# Mutational analysis of a minibinder against a Hymenobacteraceae polyketide cyclase

Target sequence: MPTLEDSILIQAPPEELFWLSQDYTKRLDWDKYLRAAYLKHGIHKAGKGVEAYCESQKGIGMTVRYVSFNPPQQVAMEMTKGPWVFKKFSGSWRFKEVANGQTRVFFRYNFQAKAGAIGHLLMNPFLKWLLMTDIKNRLRYFKEAAEQQ

Starting binder sequence: SEEELEESEELIDELYERYREENPGDEEEEDNPETGTPENGYRESVRRTRGFLRIARRDPSLSPRQRRRLIRVLRAVLRMLRRMYRIFVN

Here is the predicted structure of the unmutated complex.
């Protein structure tokens, strides 16, 4: 199962970054590739078991559920509904303080394409590039937002 | 079906080894996310799938049933790639 990860150095403490990344009231302010982002069922604060909905600018939606929630170091979510090409899809954030007020922020995708081994072999070049570009852009936009605060 | 998928996976593994023998440098640059784009990844996935189709159509060791099933699966993968490109890239 492919794992894609990148990191970026951000001049802010981990607690600030964790809550910025998981604050869905601010998600559209910095994540320029989304047109909708909210916690489901009237819930206002992220936490383990909470569901969230995100929709891309092209109208492609995904529902995720938090499967781990360990502020300020780590959070993970897992797709419960989304594009049919994915059998499994999950994302995670990690925040590692490397100096006072300086944090290395990691974002990771794990995914499994439908169609078993054939899908993994034939579709993975496309999926890896698509998702890696998404990770790099998301981290850059997040850094810009975090350092403007 | 499950039986169809299991038979296809075994055949795909064999076909993949033959594909690698014909394309020895193929995975080096294309699996490096730092040097490509989603369009490049799409083109590589399509190229691999078409290469597998070429081998599947010509491989004398495949029974007619194995050949037909394998071609059907590879065509479905190609359709899936085109749909995904439209949805996620364009």

The site on the target, a polyketide cyclase from Hymenobacteraceae, centred on a largely hydrophobic helical stretch from Ala117 to Lys136, bordered by strand and loop residues including Ile60, Trp84 and Val85. The 90-residue starting binder, which could not be placed reliably on the target, served as the initial baseline. All structures and binding effects described here were computed, and none was measured experimentally.

## 1. Mutant I12N/E30Q/E44D/F52I

The I12N, E30Q, E44D and F52I mutations were together predicted to be roughly neutral for affinity. They made a helix 1 side chain polar, removed a charge from helix 2 and reduced two side chains in helix 3. Neither design had a dependable pose from which to read contacts, and the baseline was retained.

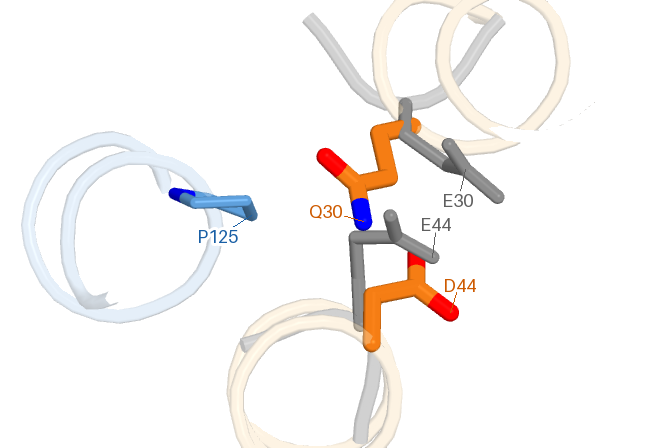
E30Q and E44D near target Pro125, with old side chains in gray, new ones in orange and target residues in blue. Here and below, any dashes link polar atoms that lie close in one sampled model; a bond that most other predictions lack is treated as absent in the text.

## 2. Mutant Y42I/S45E/R48P/F52N

With Y42I, S45E, R48P and F52N, binding was expected to be weaker than the baseline's. All four lay in binder helix 3. Proline may have disrupted that helix, but the binding mode remained undefined and offered no explanation.

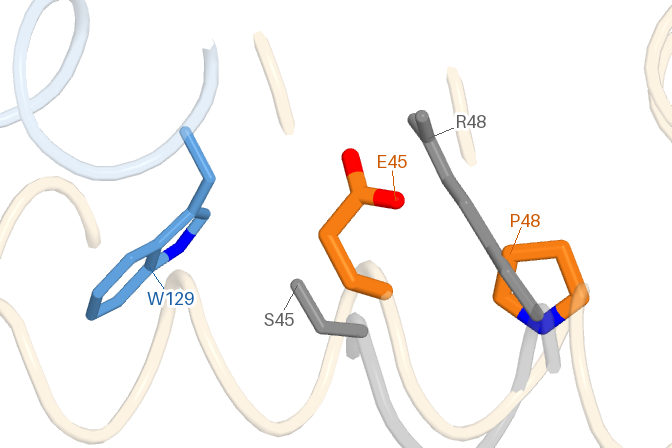
S45E and R48P near target Trp129, with the old binder superposed on the new pose.

## 3. Mutant E9P/P38N/G41N/S45R

According to the structural model, E9P, P38N, G41N and S45R decreased binding. They put a proline into helix 1, removed one from a loop and enlarged two helix 3 residues. Again no reliable pose emerged, and the starting design remained the baseline.

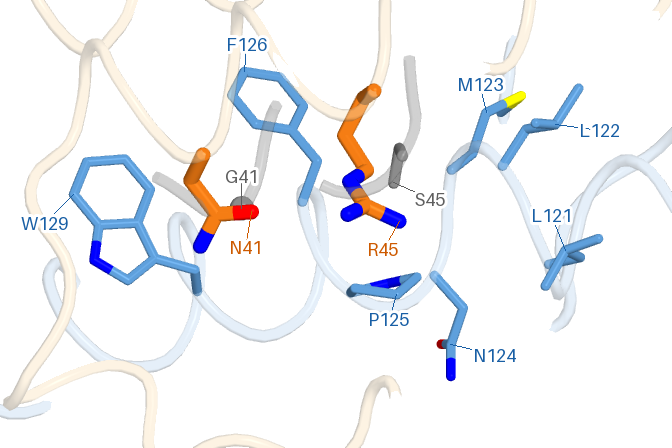
S45R and G41N beside target Leu121 to Phe126 and Trp129.

## 4. Mutant E9Q/T37D/E44L/V73L

Binding was computed for E9Q, T37D, E44L and V73L, which together helped greatly. The binder now adopted a defined pose. In helix 1, Gln9 lay against target Gly116 and hydrogen-bonded to the backbone of target Ala115, Ala117 and Ile118. Its amide could both donate and accept hydrogen bonds, whereas glutamate could only accept them.

Leu44 in helix 3 rested on target Pro125, a nonpolar ring likely to suit leucine better than a charged group. Leu73 in helix 4 met target Ile118, while loop residue Asp37 only grazed target Trp129 and Thr133. Individual contributions were not separable, and all four mutations were carried into the new baseline.

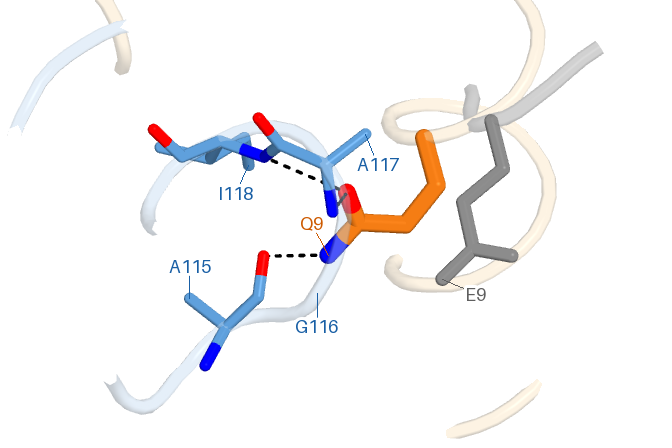
E9Q beside target Ala115, Gly116, Ala117 and Ile118.

## 5. Mutant Q9E/P33V/Y42F/R48L

The Q9E, P33V, Y42F and R48L mutations sharply reduced predicted affinity. Glu9 lost the hydrogen bonds of Gln9 and made no lasting contact. Binder Arg48 had bonded to the backbone of target Leu121 and leaned on Leu122, but Leu48 only brushed them. Phe42 preserved the contact with target Phe126, and Val33 reached target Pro125, while the salt bridge from binder Glu30 to target Lys128 disappeared. The lost polar contacts probably outweighed the added packing.

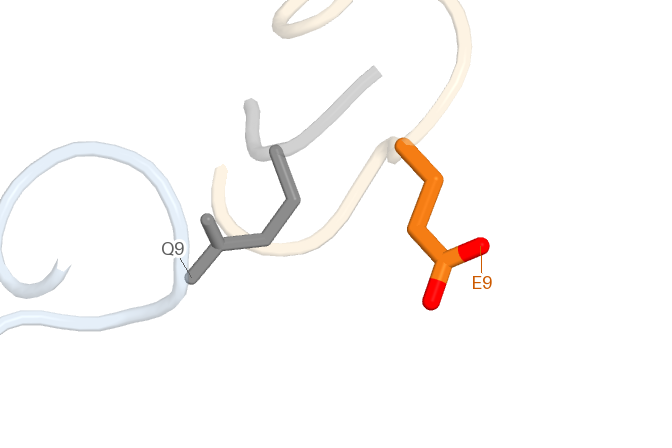
Q9E, with the old binder superposed on the new pose and no target residue close enough to be drawn.

## 6. Mutant Q9V/D37F/G41M/Y42W

For the Q9V, D37F, G41M and Y42W mutant, expected binding was far weaker than the baseline's, and the pose became uncertain. Valine lacked the amide of Gln9. Binder Gly41 had formed a backbone-to-backbone hydrogen bond with target Phe126, against which binder Tyr42 also lay, so larger residues may have obstructed this close approach. Phe37 replaced a residue that had been only marginally involved.

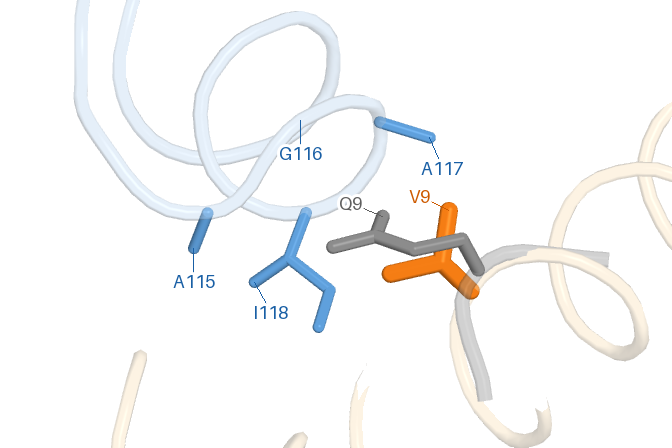
Q9V near target Ala115 to Ile118, with the mutant superposed on the earlier pose.

## 7. Mutant P33V/R48L

In the model, P33V and R48L decreased binding steeply. This pair was therefore sufficient for a large loss without the other mutations of mutant 5. Leu48 again forfeited the hydrogen bond to target Leu121. Whereas Pro33 had skimmed target Trp129, Val33 sat against target Pro125, and binder Glu30 lost both that residue and its salt bridge to target Lys128. New packing, including binder Met84 against target Leu127, did not compensate.

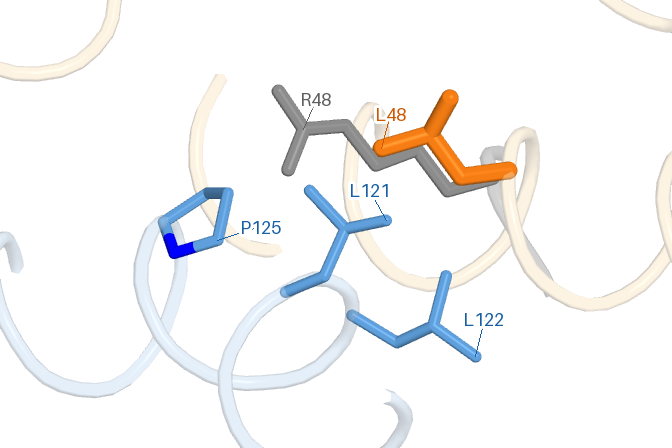
R48L beside target Leu121, Leu122 and Pro125.

## 8. Mutant Q9W/E30Q/V77L/Y85L

Binding was modelled for Q9W, E30Q, V77L and Y85L, which hurt it severely. In a shifted pose, Trp9 lay against target Lys114, Ala115 and Ile118 without the former hydrogen bonds. Neutral Gln30 gave up the salt bridge, and Leu85 lost the aromatic contact that Tyr85 had made with target Phe126. Leu77 kept target Leu122 and added Trp84 and Leu121, apparently too little to offset these losses.

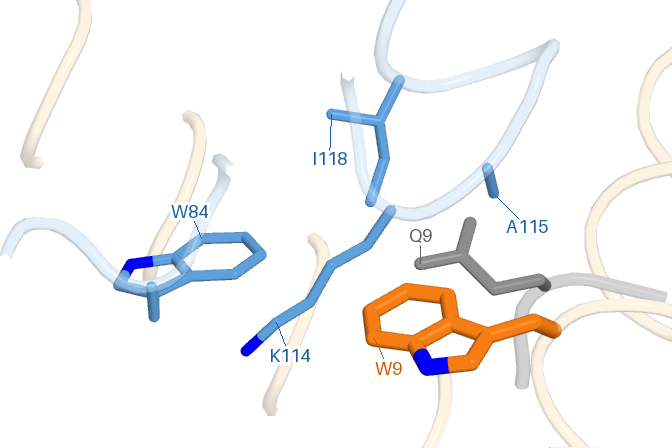
Q9W near target Trp84, Lys114, Ala115 and Ile118, with the old binder superposed on the new pose.

## 9. Mutant P33W/F88L

The P33W and F88L mutations were predicted to reduce affinity greatly. Unlike the peripheral proline, Trp33 engaged a broad target surface including Leu4, Phe111, Leu127 and Lys128. The pose shifted, possibly to accommodate the indole, and binder Glu30 parted from target Pro125 and Lys128. Leu88 retained target Leu130 but exchanged Ile60 for Trp129.

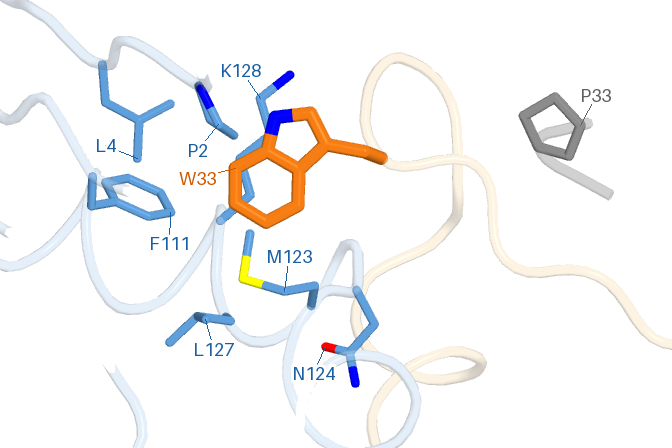
P33W among target residues including Leu4, Phe111, Leu127 and Lys128, with the old binder superposed on the new pose.

## 10. Mutant E34N/L73Y

With E34N and L73Y, binding was expected to fall far below the baseline's. Loop residue 34 traded a glancing contact with target Trp129 for a hydrogen bond to the backbone of target Glu5. Tyr73 scarcely reached target Ile118, suggesting that its larger, more polar side chain fitted less well than leucine. Binder Glu30 also lost its salt bridge, and binder Ile12 left target Ala117.

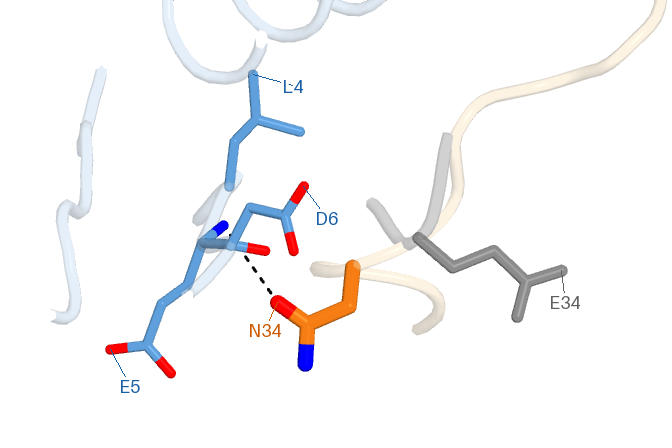
E34N near target Leu4, Glu5 and Asp6, with the old binder superposed on the new pose.

## 11. Mutant D31L/L44V

According to the model, D31L and L44V decreased binding. Leu31 lost the faint contact of Asp31 with target Lys128, along with a charge complementary to that lysine. The shorter Val44 still met target Pro125. The cost may have arisen indirectly, since binder loop residues Thr35, Gly36 and Pro38 lost contacts with target Trp129, Thr133 and Leu130, respectively.

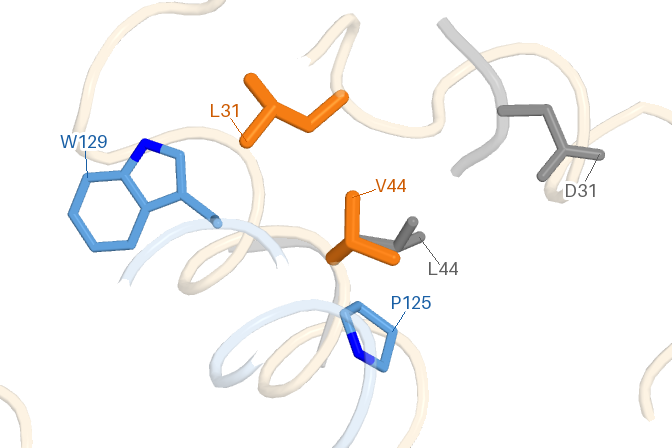
D31L and L44V near target Pro125 and Trp129, with the old binder superposed on the new pose.

## 12. Mutant Q9V/T49N/L81M/R86W

Evaluated together, Q9V, T49N, L81M and R86W badly hurt predicted binding. Val9 touched target Ala115 and Ile118 but could not reproduce the amide's hydrogen bonds, although binder Asp13 gained one to the backbone of target Ala117. Met81 kept target Phe126 and lost Met123. The other positions were peripheral: Asn49, like threonine, grazed target Leu122, and Trp86 lost a marginal contact with target Lys58.

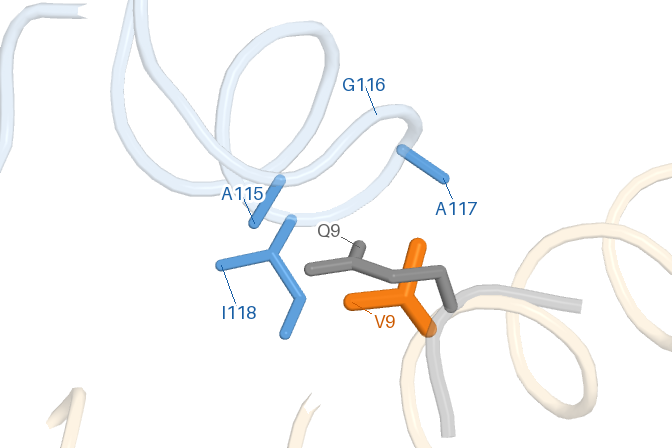
Q9V near target Ala115 to Ile118, with the old binder superposed on the new pose.

## 13. Mutant P38N/R48N

The P38N and R48N mutations greatly reduced computed affinity and left no trustworthy pose. Binder Pro38 had rested against target Leu130 and Thr133 and may also have stiffened its loop. Asn48, although polar, was probably too short to reach the backbone of target Leu121 as arginine had.

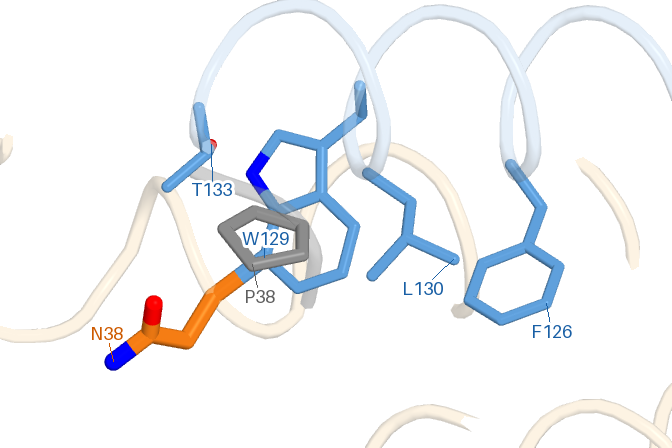
P38N near target Phe126, Trp129, Leu130 and Thr133.

## 14. Mutant P38A/Y42A/L44A/F88I

For P38A, Y42A, L44A and F88I, the expectation was much weaker binding than the baseline's. The binder could no longer be positioned with confidence. The alanines trimmed side chains that had covered target Leu130, Phe126 and Pro125, respectively, and β-branched Ile88 replaced a ring that had met target Ile60 and Leu130. Loss of hydrophobic packing was a plausible cause. Mutant 4 remained the baseline.

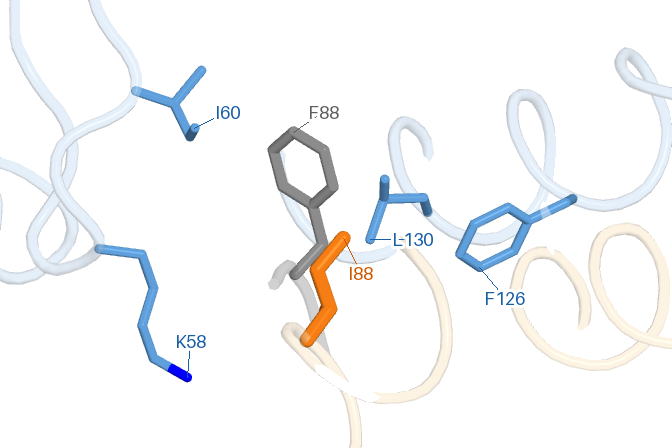
F88I near target Lys58, Ile60, Phe126 and Leu130, with the mutant superposed on the earlier pose.

## 15. Mutant D13N/F88L

The structural model indicated that D13N and F88L increased binding, and both were carried into the new baseline. The contacts did not explain the gain. Asn13, like aspartate, lightly touched target Ala117 and Leu121, Leu88 kept target Ile60 and Leu130, and binder Ile87 lost its contact with Ile60. Removing a charge beside nonpolar residues may have helped, as may a better fit of leucine. Because F88L also occurred in mutant 9, P33W was the likelier cause of that loss.

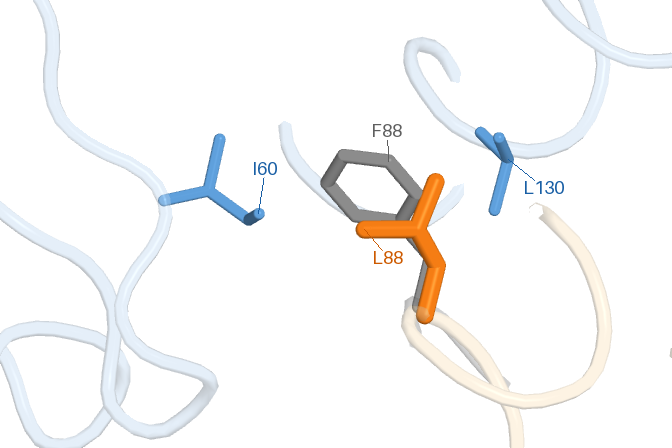
F88L beside target Ile60 and Leu130.

## 16. Mutant P33I/Y42R/L73F/N90L

The P33I, Y42R, L73F and N90L mutations were predicted to lower affinity far below that of the new baseline, and the binder docked differently. Arg42 lost the contact of Tyr42 with target Phe126, and Phe73 left target Ile118 for Leu121 and Asn124. Ile33 made only glancing contacts, while residue 90 moved from the fringe of target Lys58 to target Val64, Met77 and Phe89. A charge beside Phe126 and extra bulk beside Ile118 may have disfavoured the earlier pose.

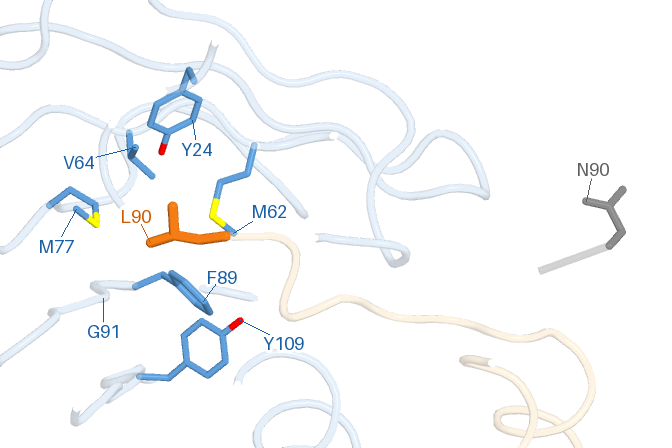
N90L near target residues including Val64, Met77, Phe89 and Tyr109, with the old binder superposed on the new pose.

## Final design and target preferences

The best design was mutant 15, carrying E9Q, D13N, T37D, E44L, V73L and F88L. It had a confidently modelled interface and was predicted to bind far better than the starting design.

Final binder sequence: SEEELEESQELINELYERYREENPGDEEEEDNPETGDPENGYRLSVRRTRGFLRIARRDPSLSPRQRRRLIRLLRAVLRMLRRMYRILVN

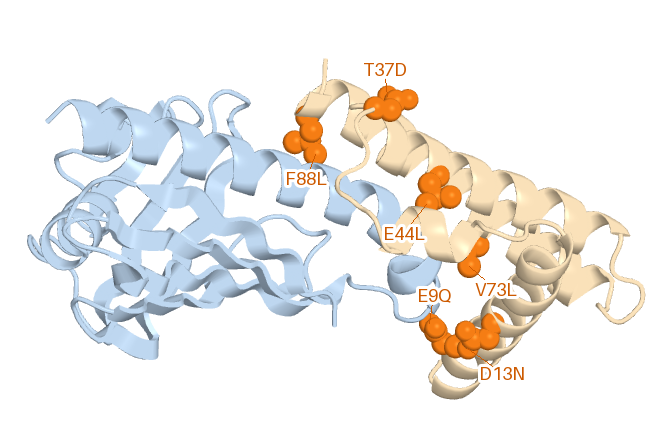
The final complex, with the target in pale blue, the binder in pale orange and side chains that differ from the start as orange spheres.

The predictions favoured a hydrophobic face on binder helices 3 and 4. Binder Tyr42, Leu81, Met84, Tyr85 and Val89 surrounded target Phe126, and binder Phe52 and Val77 covered target Leu122. Leucines at binder positions 44, 73 and 88 matched target Pro125, Ile118 and the Ile60/Leu130 pair, respectively.

They also favoured polar side chains able to reach the target backbone, with binder Gln9 bonding to Ala117, Ser45 to Leu122 and Phe126, and Arg48 to Leu121. Glycine at binder position 41 appeared to let the two backbones meet, while acidic binder residues Glu30 and Glu34 paired with target Lys128 and Lys136.

Because mutations were always combined, preferences at single positions remained inferences. The predictions argued against replacing binder Gln9, Pro33, Pro38, Tyr42 or Arg48, enlarging Gly41, shortening Leu44 or placing an aromatic ring at position 73. Extra hydrophobic contact was not favoured when it came at the expense of the backbone hydrogen bonds or the Glu30 salt bridge.